User: The target is a putative bacterial nucleotidyltransferase.

Target sequence: MLSKKLQGEIVNRIVDAIHPLKIILFGSYAYGNPAPDSDIDLVVVTETALPKRQTSVALWNLLGSIPLPKDIIVASREEFDFYSQEAGSVMRTANEKGVVIYAR

Starting nanobody, numbered sequentially: QVQLQESGGGLVQAGGSLRLSCAASGSISSIVIMGWYRQAPGKEREFVAAITSSGIILYADSVKGRFTISRDNAKNTVYLQMNSLKPEDTAVYYCAVEIRSYRSGLYWGQGTQVTVSS

Predicted starting complex, target first:
């Protein structure tokens, strides 16, 4: 579980930077028992397609002062909608088991 | 409530340069992303470049090193400097602007044609 303060800080930084449609927390911080070296797992859903690797790296750097490892997946609305219905996909797992920490 | 005025397109020989401009007006105090997309005939619209209010700059791999995005905050204008143009850069170029909003805040320009002759 992330503290509400830390969760709010993550949300505010990402939203101020790229104004996403949705941010989903998944993995051990959402529904498991995180270890000290567990990643904060995020899906960031954008309105238009952005270059995924560059955007993920930019957001990872934006959150660099937070002293926890991070794994950030960027997807457009269309990609998220498509893959959230795909069996075995990370998007489906995030959609079904994750915690929506921001939506607009 | 946001109006976009694109300019700078045209016909240019391969290897040449063009500078596109997109001026935003209206309810513009909350612009968070300004960018460019393009659509060639028979193809889907594709990402070209974007600049965010936080200073993040993003480019499609196909244009890195040749195109430069910049903006003038005083004029609420985004620019795309296109150098070393190739025939495959031929497309209608669309300005896109996103404002901070509880709903969709995405606005598109009408597009400007860029044609690169071989």
């Amino acid at each position: 579980m992330l503290s509400k303060k830390l969760q709010g800080e993550i949300v505010n930084r990402i939203v101020d930077a790229i104004h996403p449609l949705k941010i989903i927390l998944f993995g051990s911080y959402a529904y498991g028992n995180p270890a000290p070296d567990s990643d904060i797992d995020l899906v960031v859903v954008t309105e238009t397609a952005l270059p995924k690797r560059q955007t993920s790296v930019a957001l990872w750097n934006l959150l660099g002062s937070i002293p926890l490892p991070k794994d950030i997946i960027v997807a457009s609305r269309e990609e998220f909608d498509f893959y959230s219905q795909e069996a075995g996909s990370v998007m489906r797992t995030a959609n079904e088991k994750g915690v929506v920490i921001y939506a607009r | 409530q946001v109006q976009l005025q694109e300019s700078g397109g045209g016909l240019v020989q391969a290897g040449g340069s063009l500078r596109l401009s997109c001026a935003a007006s209206g309810s513009i105090s909350s612009i968070v992303i300004m960018g460019w997309y393009r659509q060639a005939p028979g193809k889907e619209r594709e990402f070209v470049a974007a600049i965010t209010s936080s200073g993040i700059i993003l480019y499609a791999d196909s244009v890195k090193g040749r195109f430069t995005i910049s903006r003038d905050n005083a004029k609420n204008t985004v620019y795309l400097q296109m150098n070393s143009l190739k025939p495959e850069d031929t497309a209608v170029y669309y300005c896109a602007v996103e404002i901070r909003s509880y709903r969709s805040g995405l606005y598109w320009g009408q597009g400007t044609q860029v044609t690169v002759s071989s």

Advisor: The structures and binding effects discussed here are all computed predictions, not measurements.

User: What does V32I do to the starting template?

Advisor: The model makes it less likely to bind. V32, in CDR1, rests against the target's H19, and with isoleucine the nanobody has no reliable placement. One extra carbon may be too much for this spot.

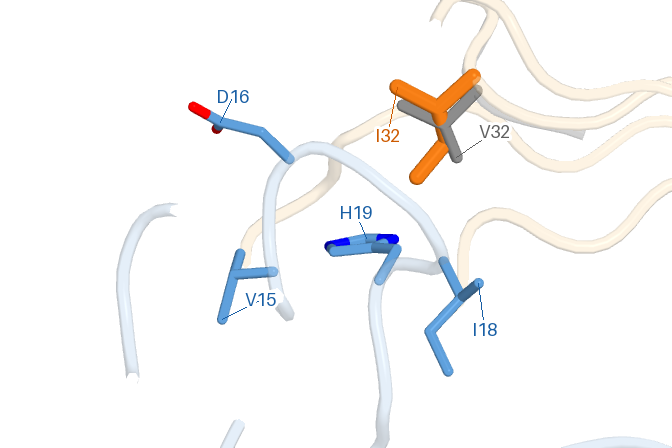
V32I beside target V15, D16, I18 and H19, with the old side chain gray, the new one orange and target residues blue, as in all close-ups. Here and below, any dashes link polar atoms that lie close in one sampled model; the text goes by what most predictions agree on, which may be fewer bonds.

User: And E98P+Y102Q+S104K, in CDR3?

Advisor: Binding becomes far less likely, by the model, and the pose is uncertain. In the template, E98 touches target H19 and forms a salt bridge with target R104, S104 hydrogen-bonds to target E47, and Y102 only grazes the target. Proline cannot make that salt bridge, a plausible cost, but the three effects cannot be separated.

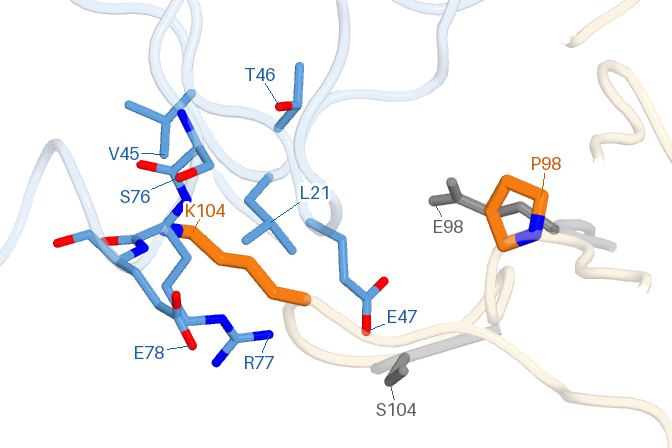
E98P and S104K, laid onto the template's pose, near target E47, S76, R77 and E78.

User: How about R100W+S101T+L106M?

Advisor: This variant is much less likely to bind, with no dependable predicted arrangement. Before the change, R100 pairs with target D16 and leans on H19, the backbone of S101 hydrogen-bonds to H19, and L106 lies against target E47 and T48. Tryptophan's bulk could crowd CDR3, though any of the three may contribute.

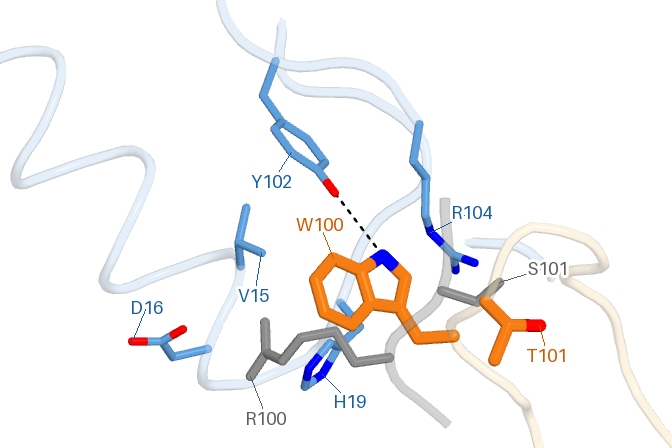
R100W and S101T with target V15, D16, H19, Y102 and R104.

User: What happens with I56V+L58Y+L106I?

Advisor: The modelled chance of binding drops sharply. In CDR2, I56 meets target A58, while L58 sits against target L50, P51 and Q54. The variant reshapes both contacts, along with that of L106, and finds no clear position. Which substitution matters is unresolved.

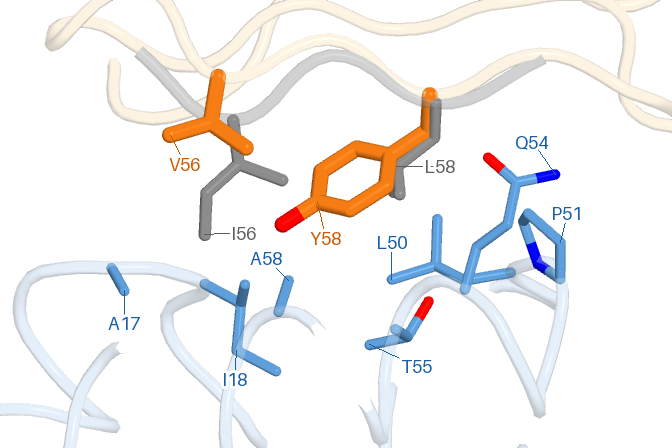
L58Y and I56V, laid onto the template's pose, near target L50, P51, Q54 and A58.

User: And Y102P alone?

Advisor: It is about as likely to bind, by the model, so the template stays. Y102 merely brushes target R104, and proline makes no lasting contact. Hydrogen bonds appear from binder D61 to target Q54 and from binder S104 to target R104, without net benefit. The tyrosine ring seems dispensable.

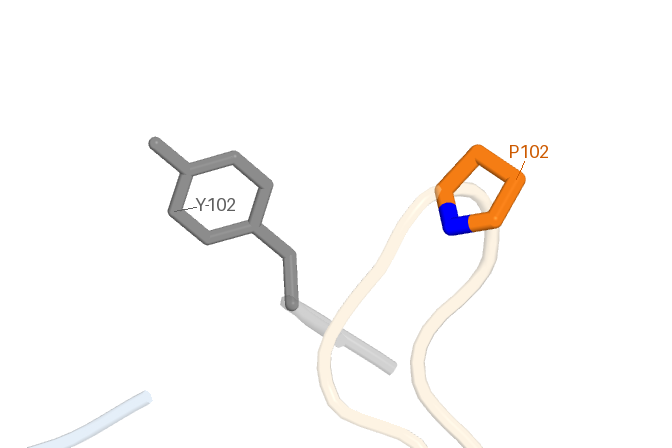
Y102P, with the old binder laid onto the new pose and no target residue close enough to draw.

User: What about Y59G+E98S+G105A?

Advisor: The model finds binding far less likely and cannot settle on a pose. Y59 hydrogen-bonds to target Q54 through its backbone, which glycine may make too flexible. Serine removes the charge that pairs E98 with target R104, and alanine adds bulk where G105 skims target E47 and R104. No single cause stands out.

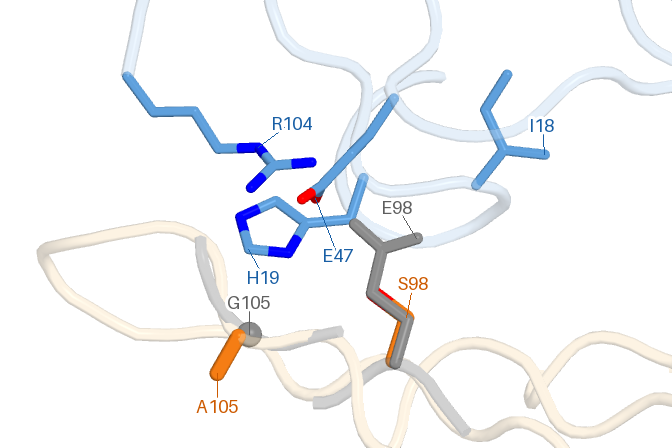
E98S and G105A with target I18, H19, E47 and R104.

User: How does L58I fare?

Advisor: It is far less likely to bind, by the model. Leucine's contacts with target L50, P51 and Q54 give way to an uncertain placement. Isoleucine is the same size and similarly hydrophobic but branches nearer the backbone, so shape probably matters here.

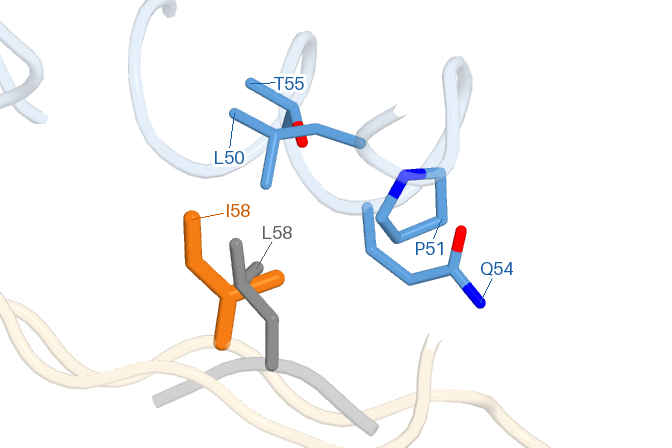
L58I facing target L50, P51, Q54 and T55.

User: And R100L?

Advisor: The predicted likelihood of binding hardly moves, and the template is unchanged. Leucine gives up the salt bridge to target D16, keeps touching H19 and reaches target R104. Binder I33 also leaves target I18. The salt bridge appears replaceable by nonpolar contact.

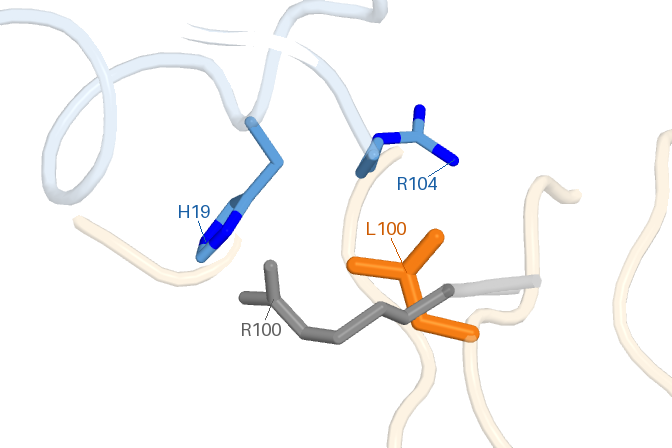
R100L near target H19 and R104, with the old binder laid onto the new pose.

User: What does S54F+Y59F+R100H give?

Advisor: A variant the model considers much less likely to bind, with no trustworthy pose. The small S54 in CDR2 lies against target A17, where a phenyl ring might not fit. Position 59 also loses its hydroxyl and position 100 its long charged side chain, so crowding is only one candidate.

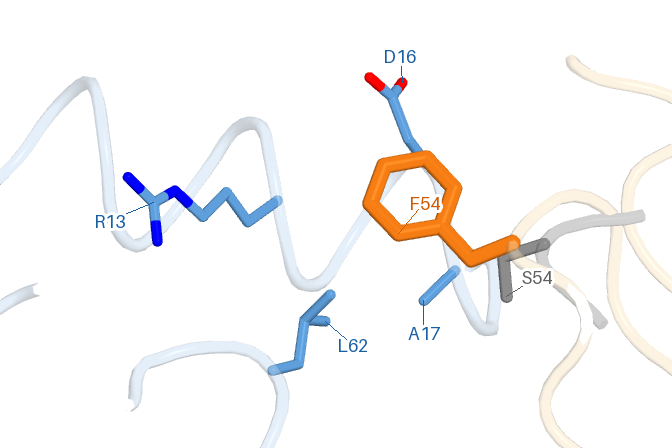
S54F beside target R13, D16, A17 and L62.

User: What of Y59A+Y102L+G105S?

Advisor: Binding is less likely, by the model, and the placement is unclear. Y59 uses its backbone to reach target Q54, and binder Y102 and G105 make only glancing contacts, so the interface explains little. The tyrosine at 59 or the glycine at 105 may help shape the nanobody itself.

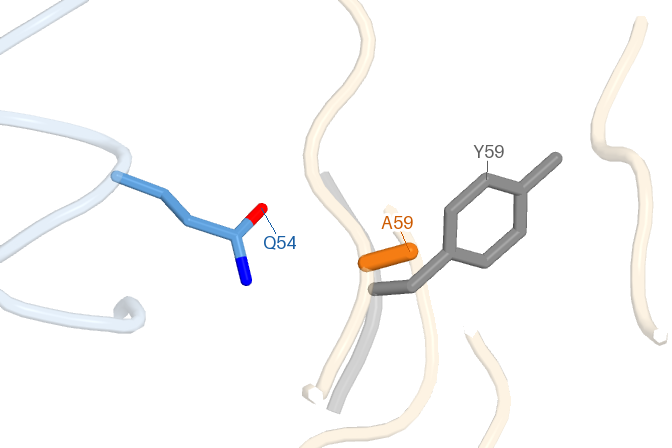
Y59A next to target Q54.

User: And I56L+R100L+R103E?

Advisor: This one is more likely to bind, by the model, and becomes the template. L56 keeps the contact with target A58, L100 trades target D16 for R104 while staying on H19, and position 103 loses its backbone hydrogen bond to target R104. Elsewhere, binder S53 and D61 gain hydrogen bonds to target H19 and Q54, and E98 settles against target E47, while I33 leaves target I18.

R100L was neutral alone, so the gain presumably needs at least one of the others. Removing a positive charge near target R104 might help, although E103 has no persistent contact.

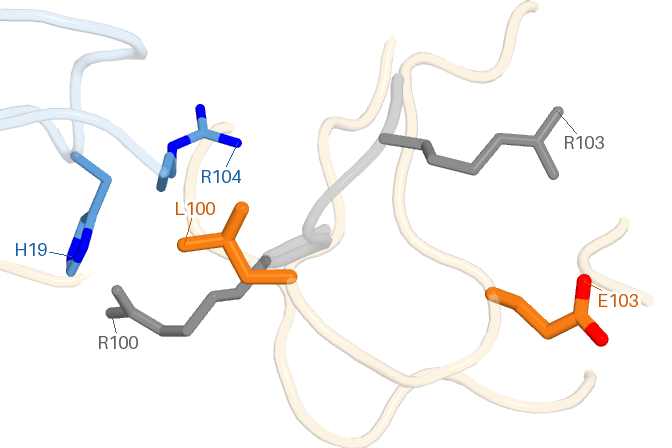
R100L and R103E near target H19 and R104, with the old binder laid onto the new pose.

User: What does L106F do to this template?

Advisor: It lowers the modelled likelihood of binding. Phenylalanine touches the same target residues as leucine, E47 and T48, while framework Y37 loses its hydrogen bond to T48. The ring may disturb the fit without reaching anything new.

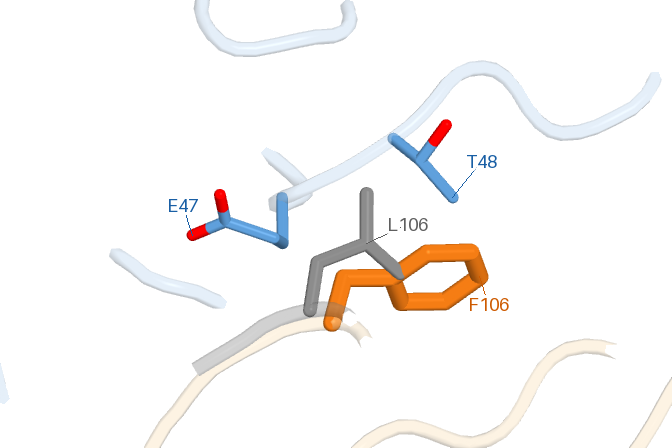
L106F against target E47 and T48.

User: And L58F?

Advisor: The model rates it far more likely to bind, making it the new template. Phenylalanine retains target L50, P51 and Q54 and extends to T55 and A58. A broad, flat ring probably covers this partly nonpolar patch, where loop meets helix, better than leucine does.

Binder L56 shifts from target A58 to A17, I33 now touches target T48, and E98 hydrogen-bonds to T48. The bonds from binder Y37 to T48 and D61 to Q54 disappear, so neither seems essential.

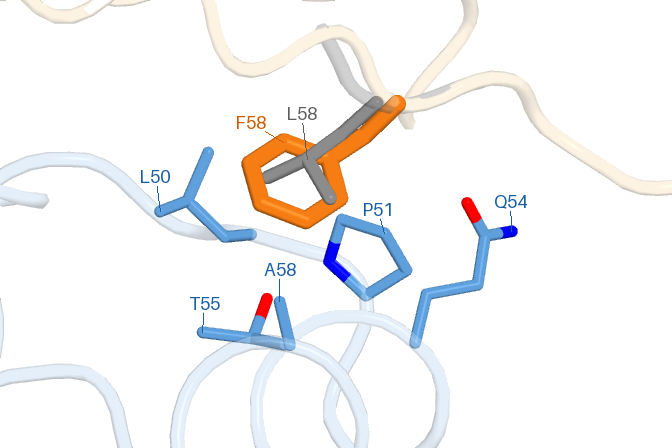
L58F against target L50, P51, Q54, T55 and A58.

User: How about M34S+F58L+I99T?

Advisor: Binding is predicted to be far less likely. Back at leucine, position 58 loses target T55 and A58, and binder S54 and L56 come off target A17. Position 34 has no stable target contact either way, and T99 just grazes target R104. Losing the ring is a likely cause, though two hydrophobic residues that may support the nanobody's fold also change.

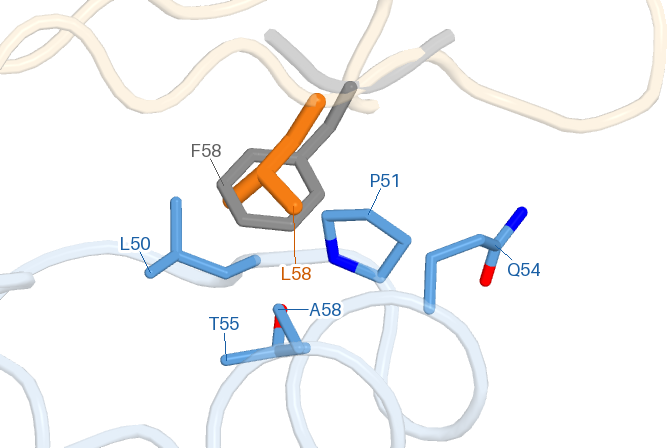
F58L facing target L50, P51, Q54, T55 and A58.

User: What about V32Q+S54F+E98K?

Advisor: By the model, it is much less likely to bind, and its position is undetermined. In the template, V32 touches target H19, S54 hydrogen-bonds to the backbone of target A17, and E98 engages target E47, T48 and R104. The variant enlarges two small residues, removes the serine hydroxyl and puts a positive charge near R104. Any of these could hurt.

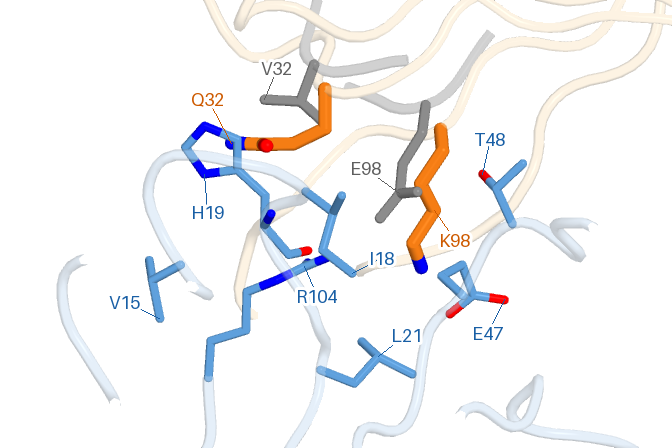
E98K and V32Q, laid onto the template's pose, near target H19, E47, T48 and R104.

User: And L56Y?

Advisor: The modelled likelihood of binding falls steeply. Tyrosine keeps leucine's contact with target A17 and adds A58 and L62. Binder S54 gains a hydrogen bond to the backbone of target D16, and F58 reaches target I18, but S54 no longer rests on A17, nor L100 on target H19. The larger ring may push the nanobody out of its better fit despite the added contacts.

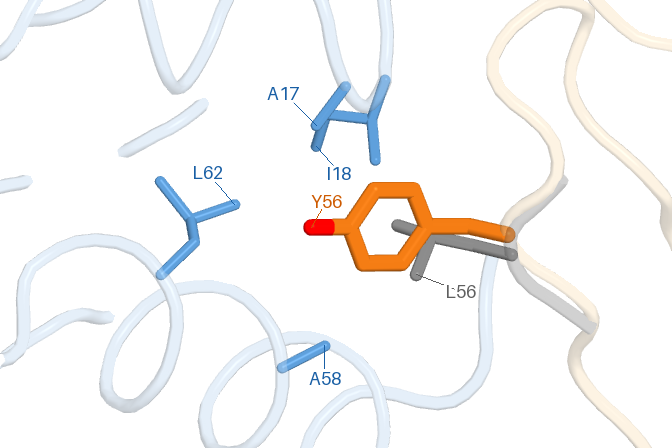
L56Y among target A17, I18, A58 and L62.

User: Which design is best overall?

Advisor: The one carrying I56L+L58F+R100L+R103E, which the model places confidently and finds far more likely to bind than the start.

Its sequence: QVQLQESGGGLVQAGGSLRLSCAASGSISSIVIMGWYRQAPGKEREFVAAITSSGLIFYADSVKGRFTISRDNAKNTVYLQMNSLKPEDTAVYYCAVEILSYESGLYWGQGTQVTVSS

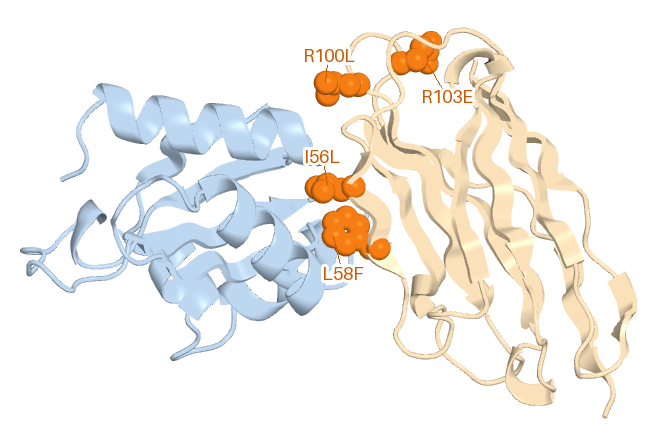
The whole final complex, with the target pale blue, the binder pale orange and side chains that differ from the start as orange spheres.

User: What does this target want from a binder?

Advisor: Most clearly, the predictions favor phenylalanine at binder position 58, spread over target L50, P51, Q54, T55 and A58. They also favor moderate aliphatic side chains nearby: L56 at target A17, V32 at H19, and L106 at E47 and T48. Position 100 accepts leucine between target H19 and R104, without a salt bridge to D16.

The best design keeps an acidic E98 at target R104, a small polar S54 at A17, and Y59, whose backbone bonds to Q54. Variants replacing these all fare worse, but always alongside other substitutions, so that evidence is weaker. E103 likewise arrives only in combination. Framework Y37 and F47 add contacts with target A49 and P51 but are never varied.

The predictions argue against isoleucine at 32 or 58, tyrosine at 56 and phenylalanine at 106. Extra bulk pays at position 58, but elsewhere touching more of the target is no guarantee of a better design.